Designing a minibinder for PTS sugar transporter subunit IIA

The target is subunit IIA of a bacterial PTS sugar transporter, part of a phosphate relay coupled to sugar uptake. The binding site consists mainly of helices, with neighbouring loops and strand residues.

Target sequence: MVSIRECVSRDLIFIKNEVPSKEKALDFLCSRIADFKKTEAAFLREAVLERESKISTGIGLGIAVPHGRLPGWGETTLSILLLRKPVEYDALDNKPVRLILLFISDRDKPCDHINLLSRISYILSEEDNLESLLKSETPEELYKSFIEYSTQV

Starting binder: RKRKRRIMELFEVLEDFFHYIIKLVKKNNEDAEYDFELFVFRVLEFIEEEVDDDDDEDYRRYKAFFSLLITDLKEEVEELAEEAAERRRRR

Modelled complex:
Amino acid sequence: MVSIRECVSRDLIFIKNEVPSKEKALDFLCSRIADFKKTEAAFLREAVLERESKISTGIGLGIAVPHGRLPGWGETTLSILLLRKPVEYDALDNKPVRLILLFISDRDKPCDHINLLSRISYILSEEDNLESLLKSETPEELYKSFIEYSTQV
Amino acid sequence: RKRKRRIMELFEVLEDFFHYIIKLVKKNNEDAEYDFELFVFRVLEFIEEEVDDDDDEDYRRYKAFFSLLITDLKEEVEELAEEAAERRRRR
């Protein structure tokens, strides 16, 4: 079972007023994870965009969960971006996105990716949890709220 | 609401089922594809029957997350099956 606490770092939680586009949001998060893991962002961006091309990960109600798999990645890495002003994302409900949870998983550990996605969906399926996350004022508050909800599972 | 809890419990069953299917595919078990497709069909049927209120945003989120998970599971199973077939061709 993948531990969410082990997947997320305070250094990968961001709040921004806005981003110019879906692509820029994905570039930002891929670059932050790449810097964190000391690798090249292009690898992450390619994997995430390939997955996104199959069906949008903008699942509705302002949430997107872009993700990709890379060989040799090791421990799954999650980054979170909360936007004050929503961005157009081609989401399945045709509404813009405010909360983006992007993660990279190891291609050779397929259960890790599915487990994390399942746990994220469990957390965000509760309206009160989502509302609380969306109201976060600082990255530290967002991080602490997310970790708290992840351990109540 | 008890309906919400039953749907959330389905996420846990999906994880267990995916682990089971991966084991079947790695062993080249003929039942893997059939069991996977039947499971996907039953999950989608269950969601359609339990979540038919378009105004209920919680249930719409459940449906969206399940659809996303099924897409990922299908791709993973196909990749593992192709890897198994490739190994057979190289023998």

Every structure and binding outcome here is computed, not measured. The 91-residue binder meets the target through its first and third helices. Each design mutates the baseline, the best binder so far, and is compared with it. Numbered positions always belong to the binder.

Q: What would you expect from F to L at position 65 and L to Q at position 68?

A: Expect roughly unchanged binding, so the baseline stays. In the third helix, the smaller leucine keeps target I59 and S121 but loses I120 and L124. Glutamine gives up target L117 and hydrogen bonds to R51 and the S56 backbone, perhaps compensating for lost packing.

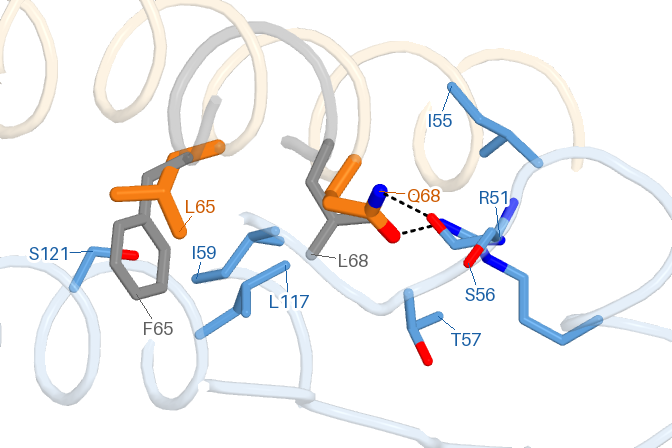
F to L at position 65 and L to Q at 68, with old side chains gray, new ones orange and target residues, including R51, I59 and S121, blue. Only one of the repeated predictions is pictured each time, with dashes for its possible hydrogen bonds; a bond that most other predictions lack is treated as absent in the text.

Q: Is the binder improved by M to R at position 8 and E to I at position 76?

A: It appears so in the prediction, and this becomes the baseline. Arginine, in the first helix, keeps target Y122 and adds a salt bridge to E126. Isoleucine, in the third, trades a salt bridge with target R69 for nonpolar packing on I114, while keeping P110. Either change could be responsible.

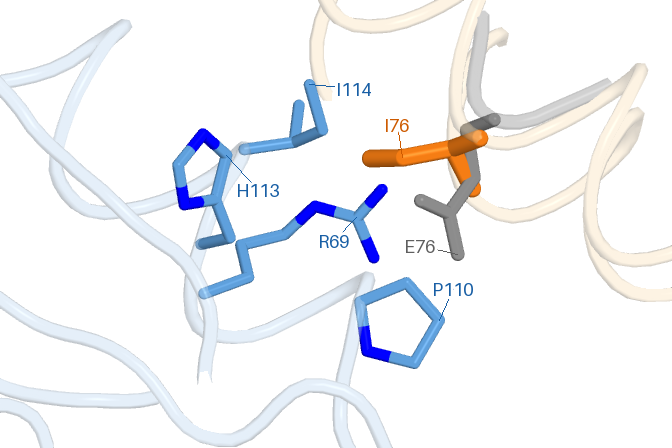
E to I at position 76, with target R69, P110 and I114.

Q: Would F to P at position 65 and I to V at position 76 tighten or loosen the grip?

A: Loosen it, the prediction says, so neither is kept. Proline holds target I59 but loses S121 and L124, and it tends to disrupt helices. Valine preserves isoleucine's contacts, making proline the likelier cause.

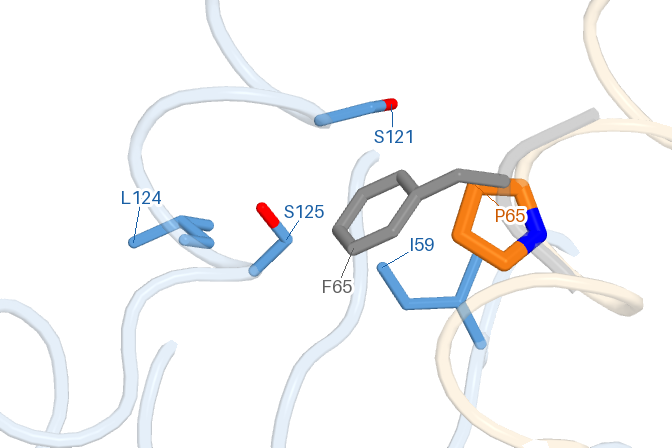
F to P at position 65, with target I59, S121 and L124.

Q: What should follow from F to H at position 18, R to K at position 61 and L to S at position 69?

A: Expect weaker binding, likely, and the baseline stands. Histidine still meets target I114, though it is more polar, and lysine keeps arginine's contacts with target L61 and S125. Serine loses target S118 and only grazes L117. The binder's R8 and E15 also lose salt bridges, so the cause is unclear.

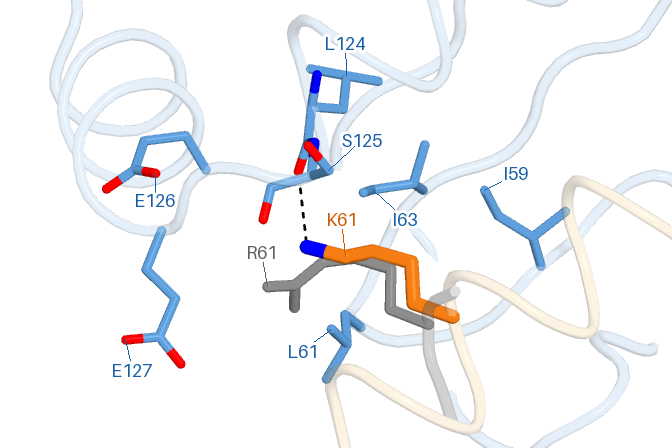
R to K at position 61, with target L61 and S125.

Q: Is the binder improved by S to L at position 67 and L to M at position 73?

A: It appears so computationally, and both are carried forward. Leucine brushes target I55, where serine made no steady contact. Flexible methionine settles against target I114, which the old leucine hardly reached. Better nonpolar coverage may outweigh the binder's lost salt bridges to target E126 and R119.

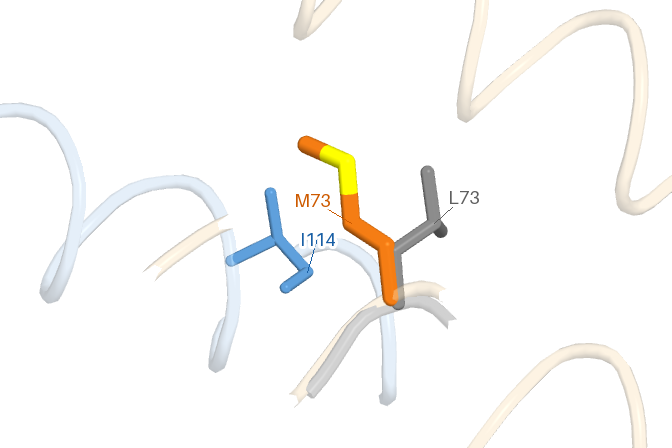
L to M at position 73, with target I114.

Q: Would R to A at position 61, D to G at position 72 and I to S at position 76 tighten or loosen the grip?

A: Loosen it greatly, by prediction, so all are dropped. The binder can no longer be placed reliably. The mutations remove arginine's hydrogen bond to the target S125 backbone, aspartate's bonds to target R51, H67 and H113, and the isoleucine that covered P110 and I114. Glycine may also destabilize the helix.

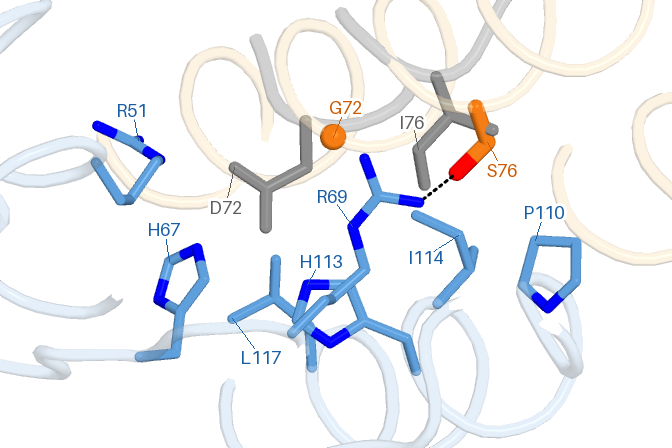
D to G at position 72 and I to S at 76, with target R51, H67, H113 and I114.

Q: What would you expect from F to T at position 65 and I to W at position 76?

A: Expect much weaker binding, with the baseline retained. Threonine hydrogen bonds to target S121 but abandons I59, L124 and S125. Bulky tryptophan reaches target R107 and H113 while leaving I114. The new contacts seem a poor substitute for the nonpolar packing.

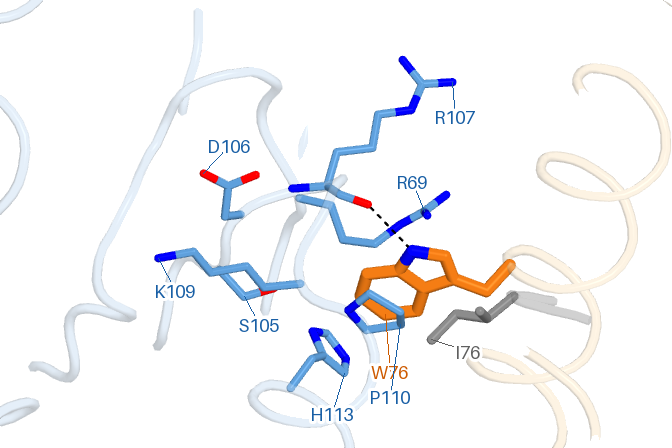
I to W at position 76, with target R69, R107, P110 and H113.

Q: Is the binder improved by A to D at position 64 and L to Y at position 69?

A: It appears not; predicted binding worsens and the baseline stays. Aspartate puts a charge against the target's nonpolar I59 and L92. Tyrosine keeps target L117 and S118 and adds hydrogen bonds, including one to S121, but the binder's F65 loses target L124 and S125. Charge or crowding could be the cost.

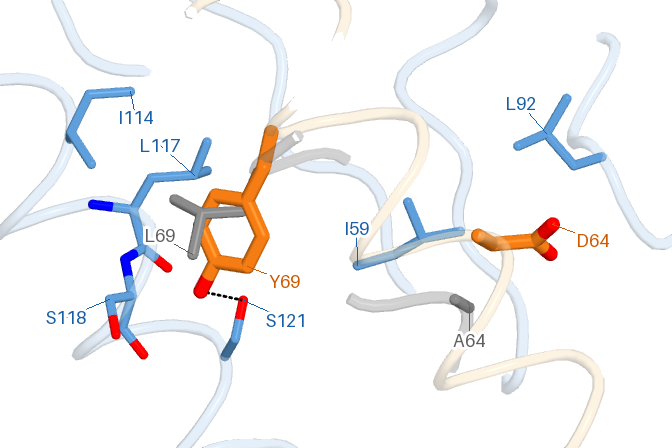
A to D at position 64 and L to Y at 69, with target I59, L92, L117 and S121.

Q: Would E to V at position 57 and L to F at position 69 tighten or loosen the grip?

A: Loosen it, probably, so neither is kept. Valine rests on target L61, which glutamate only skimmed, and phenylalanine adds target I114. Yet the binder's F65, L68 and D72 all lose contacts, suggesting that a ring at position 69 crowds its neighbours.

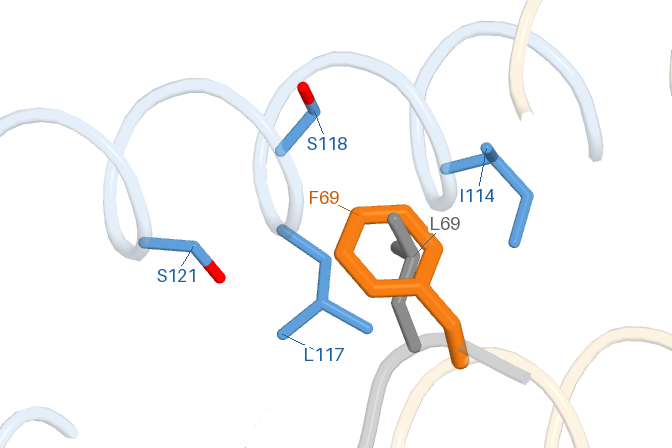
L to F at position 69, with target I114, L117 and S118.

Q: What should follow from E to M at position 57, R to Y at position 61 and L to S at position 69?

A: Expect about the same binding, and no new baseline. Methionine packs against target L61, while tyrosine spreads onto target I59, S121 and L124. These gains may offset serine's thin contact with target L117.

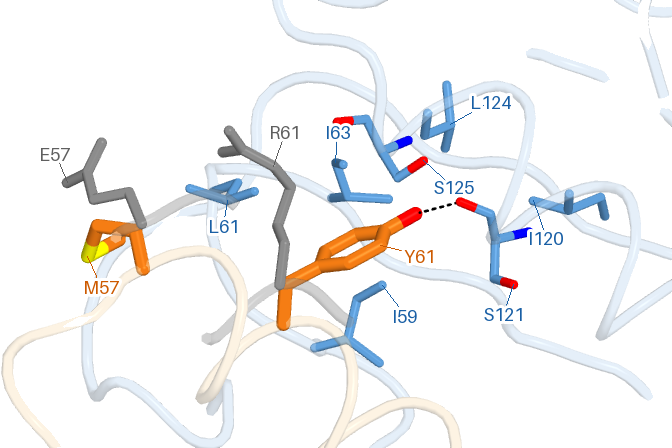
E to M at position 57 and R to Y at 61, with target I59, L61, S121 and L124.

Q: Is the binder improved by F to A at position 65 and I to L at position 76?

A: It appears not; modelled binding weakens and both are discarded. Leucine meets the same target residues as isoleucine. Alanine loses target I59 and L124 and scarcely reaches S121 and S125, so the missing ring is the likelier explanation.

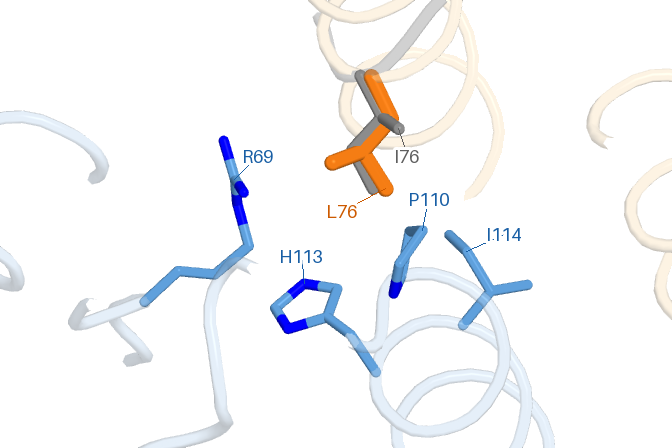
I to L at position 76, with target R69, P110 and I114.

Q: Would L to I at position 69 and E to D at position 79 tighten or loosen the grip?

A: Neither, likely, and the baseline holds. Isoleucine keeps target L117 and S118 and adds I114. Aspartate preserves the salt bridges to target R69 and R107. Both mutations conserve the original chemistry.

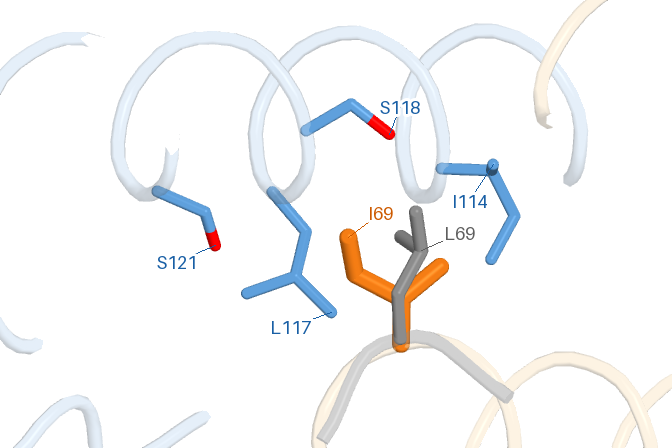
L to I at position 69, with target I114, L117 and S118.

Q: What would you expect from E to I at position 9, R to L at position 61 and L to N at position 68?

A: Expect little change in binding, so none is adopted. Position 9 makes no steady contact either way. Leucine exchanges arginine's hydrogen bond for packing on target I59 and G60. Asparagine makes the opposite trade, giving up packing to bond with target R51 and the S56 backbone.

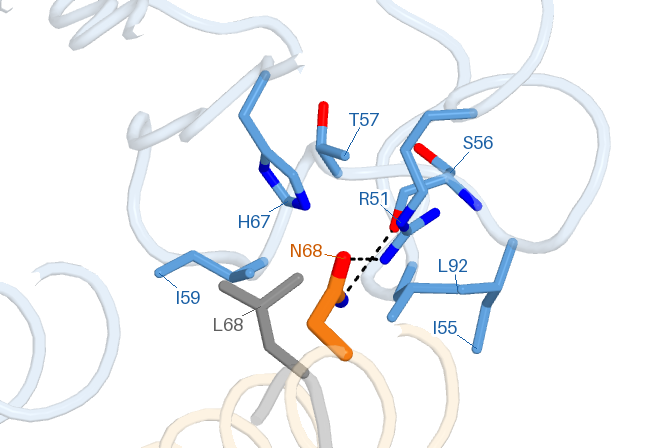
L to N at position 68, with target R51, S56 and I59.

Q: Is the binder improved by L to Y at position 68 and I to E at position 76?

A: It appears not; predicted binding is far weaker, and the baseline stays. No reliable bound arrangement emerges. Tyrosine may be too large for leucine's place among target T57, I59, V65 and L117, while glutamate replaces the nonpolar cover on target I114 with a charge.

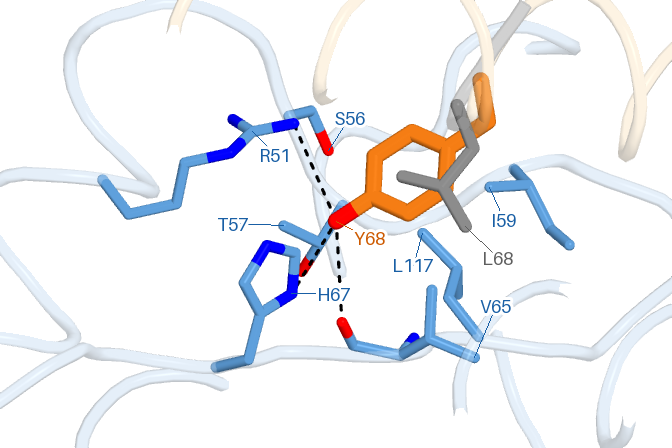
L to Y at position 68, with target T57, I59, V65 and L117.

Q: Would K to R at position 4, L to V at position 14 and H to E at position 19 tighten or loosen the grip?

A: Tighten it, the prediction says, and this becomes the baseline. All lie in the first helix. Arginine keeps lysine's salt bridge to target E126, position 14 still has no steady contact, and glutamate touches target C111 less than histidine did. These contacts do not explain the gain.

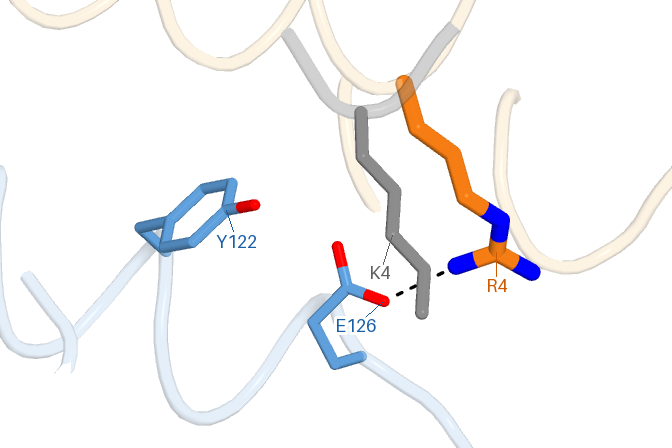
K to R at position 4, with target Y122 and E126.

Q: What should follow from R to L at position 61, F to L at position 65 and L to Q at position 68?

A: Expect roughly unchanged binding, leaving the baseline in place. Both leucines pack on target I59, though they give up S125 and position 65 loses L124. Glutamine again bonds to target R51 and S56, and the binder's R8 takes over the salt bridge to target E126 from its R4.

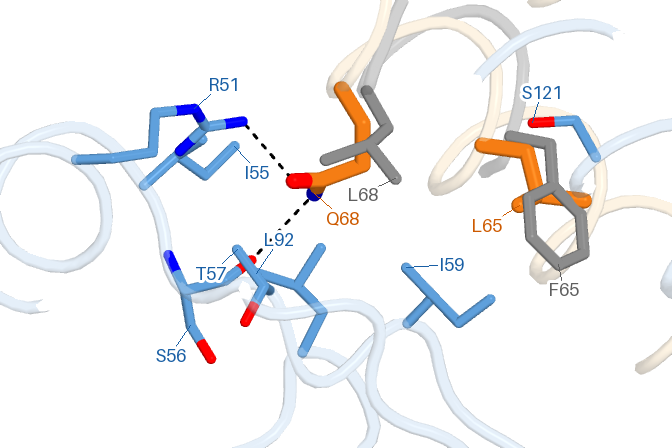
F to L at position 65 and L to Q at 68, with target R51, S56, I59 and S121.

Q: Is the binder improved by R to H at position 8 and I to Y at position 22?

A: It appears not; computed binding worsens, so neither is kept. Histidine keeps target Y122 and reaches S125 and E126, but loses arginine's contacts with Q152 and V153. Tyrosine packs more fully on target P110 and C111. Losing arginine's reach may matter, though the contacts do not settle it.

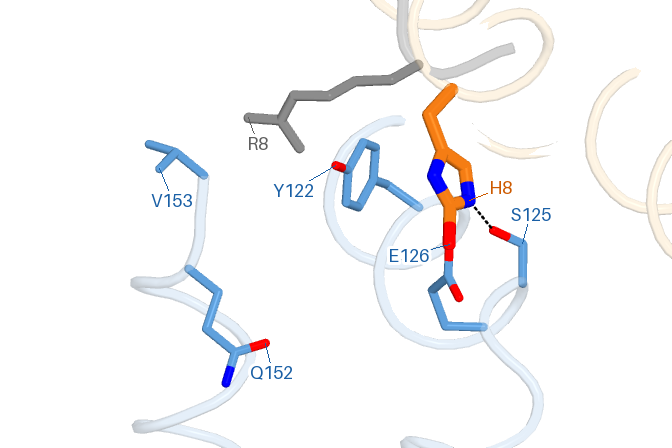
R to H at position 8, with target Y122, S125, Q152 and V153.

Q: Would F to Y at position 18 and R to P at position 61 tighten or loosen the grip?

A: Loosen it sharply, by prediction, and the baseline stands. Tyrosine keeps the ring's contacts with target P110, C111 and I114. Proline loses the packing and hydrogen bond at target S125. Since leucine at position 61 was tolerated without that bond, helix distortion is a plausible cause.

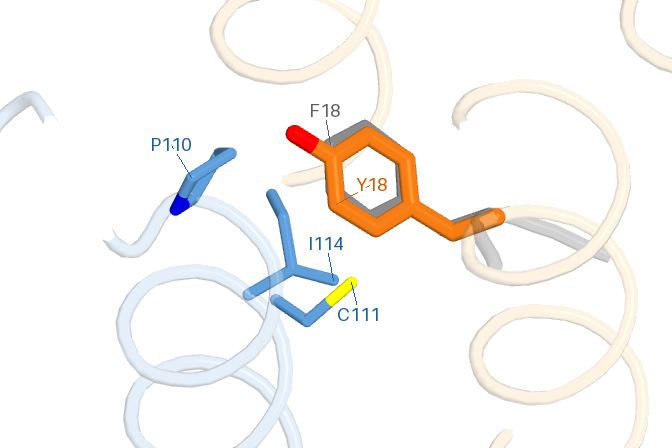
F to Y at position 18, with target P110, C111 and I114.

The best design overall is predicted to bind far better than the start, with a confidently modelled interface. It carries K to R at position 4, M to R at 8, L to V at 14, H to E at 19, S to L at 67, L to M at 73 and E to I at 76.

Final binder: RKRRRRIRELFEVVEDFFEYIIKLVKKNNEDAEYDFELFVFRVLEFIEEEVDDDDDEDYRRYKAFFLLLITDMKEIVEELAEEAAERRRRR

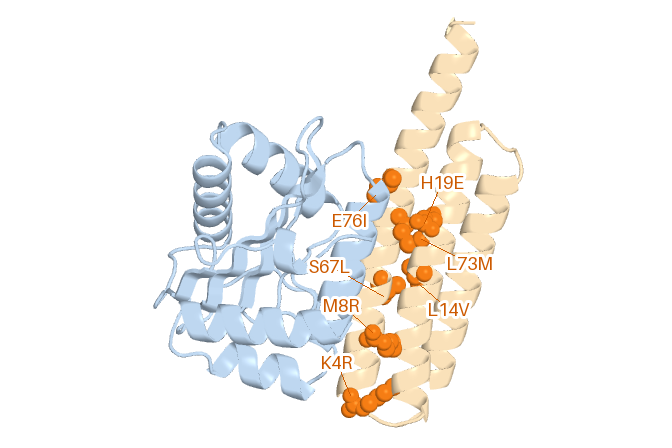
The final complex, with the target pale blue, the binder pale orange and side chains that differ from the start as orange spheres.

Although no mutation was tested alone, the predictions favor a nonpolar core along the binder's third helix: phenylalanine or leucine at position 65 against target I59 and S121, leucine or isoleucine at 69 against L117, and methionine at 73 and isoleucine at 76 against I114. Position 68 accepts leucine or an amide that bonds to target R51, and position 61 accepts arginine, leucine or tyrosine.

Around that core, the favored design has acids at positions 72, 75 and 79 facing the target's R51, K54, R69 and R107. Its first helix supplies phenylalanines at 11 and 18 for packing, and arginines at 4 and 8 near target E126 and Y122. The predictions discourage proline at 61 or 65, small residues at 65, rings at 68 or 69, and stripping the side chains at 72 and 76 together.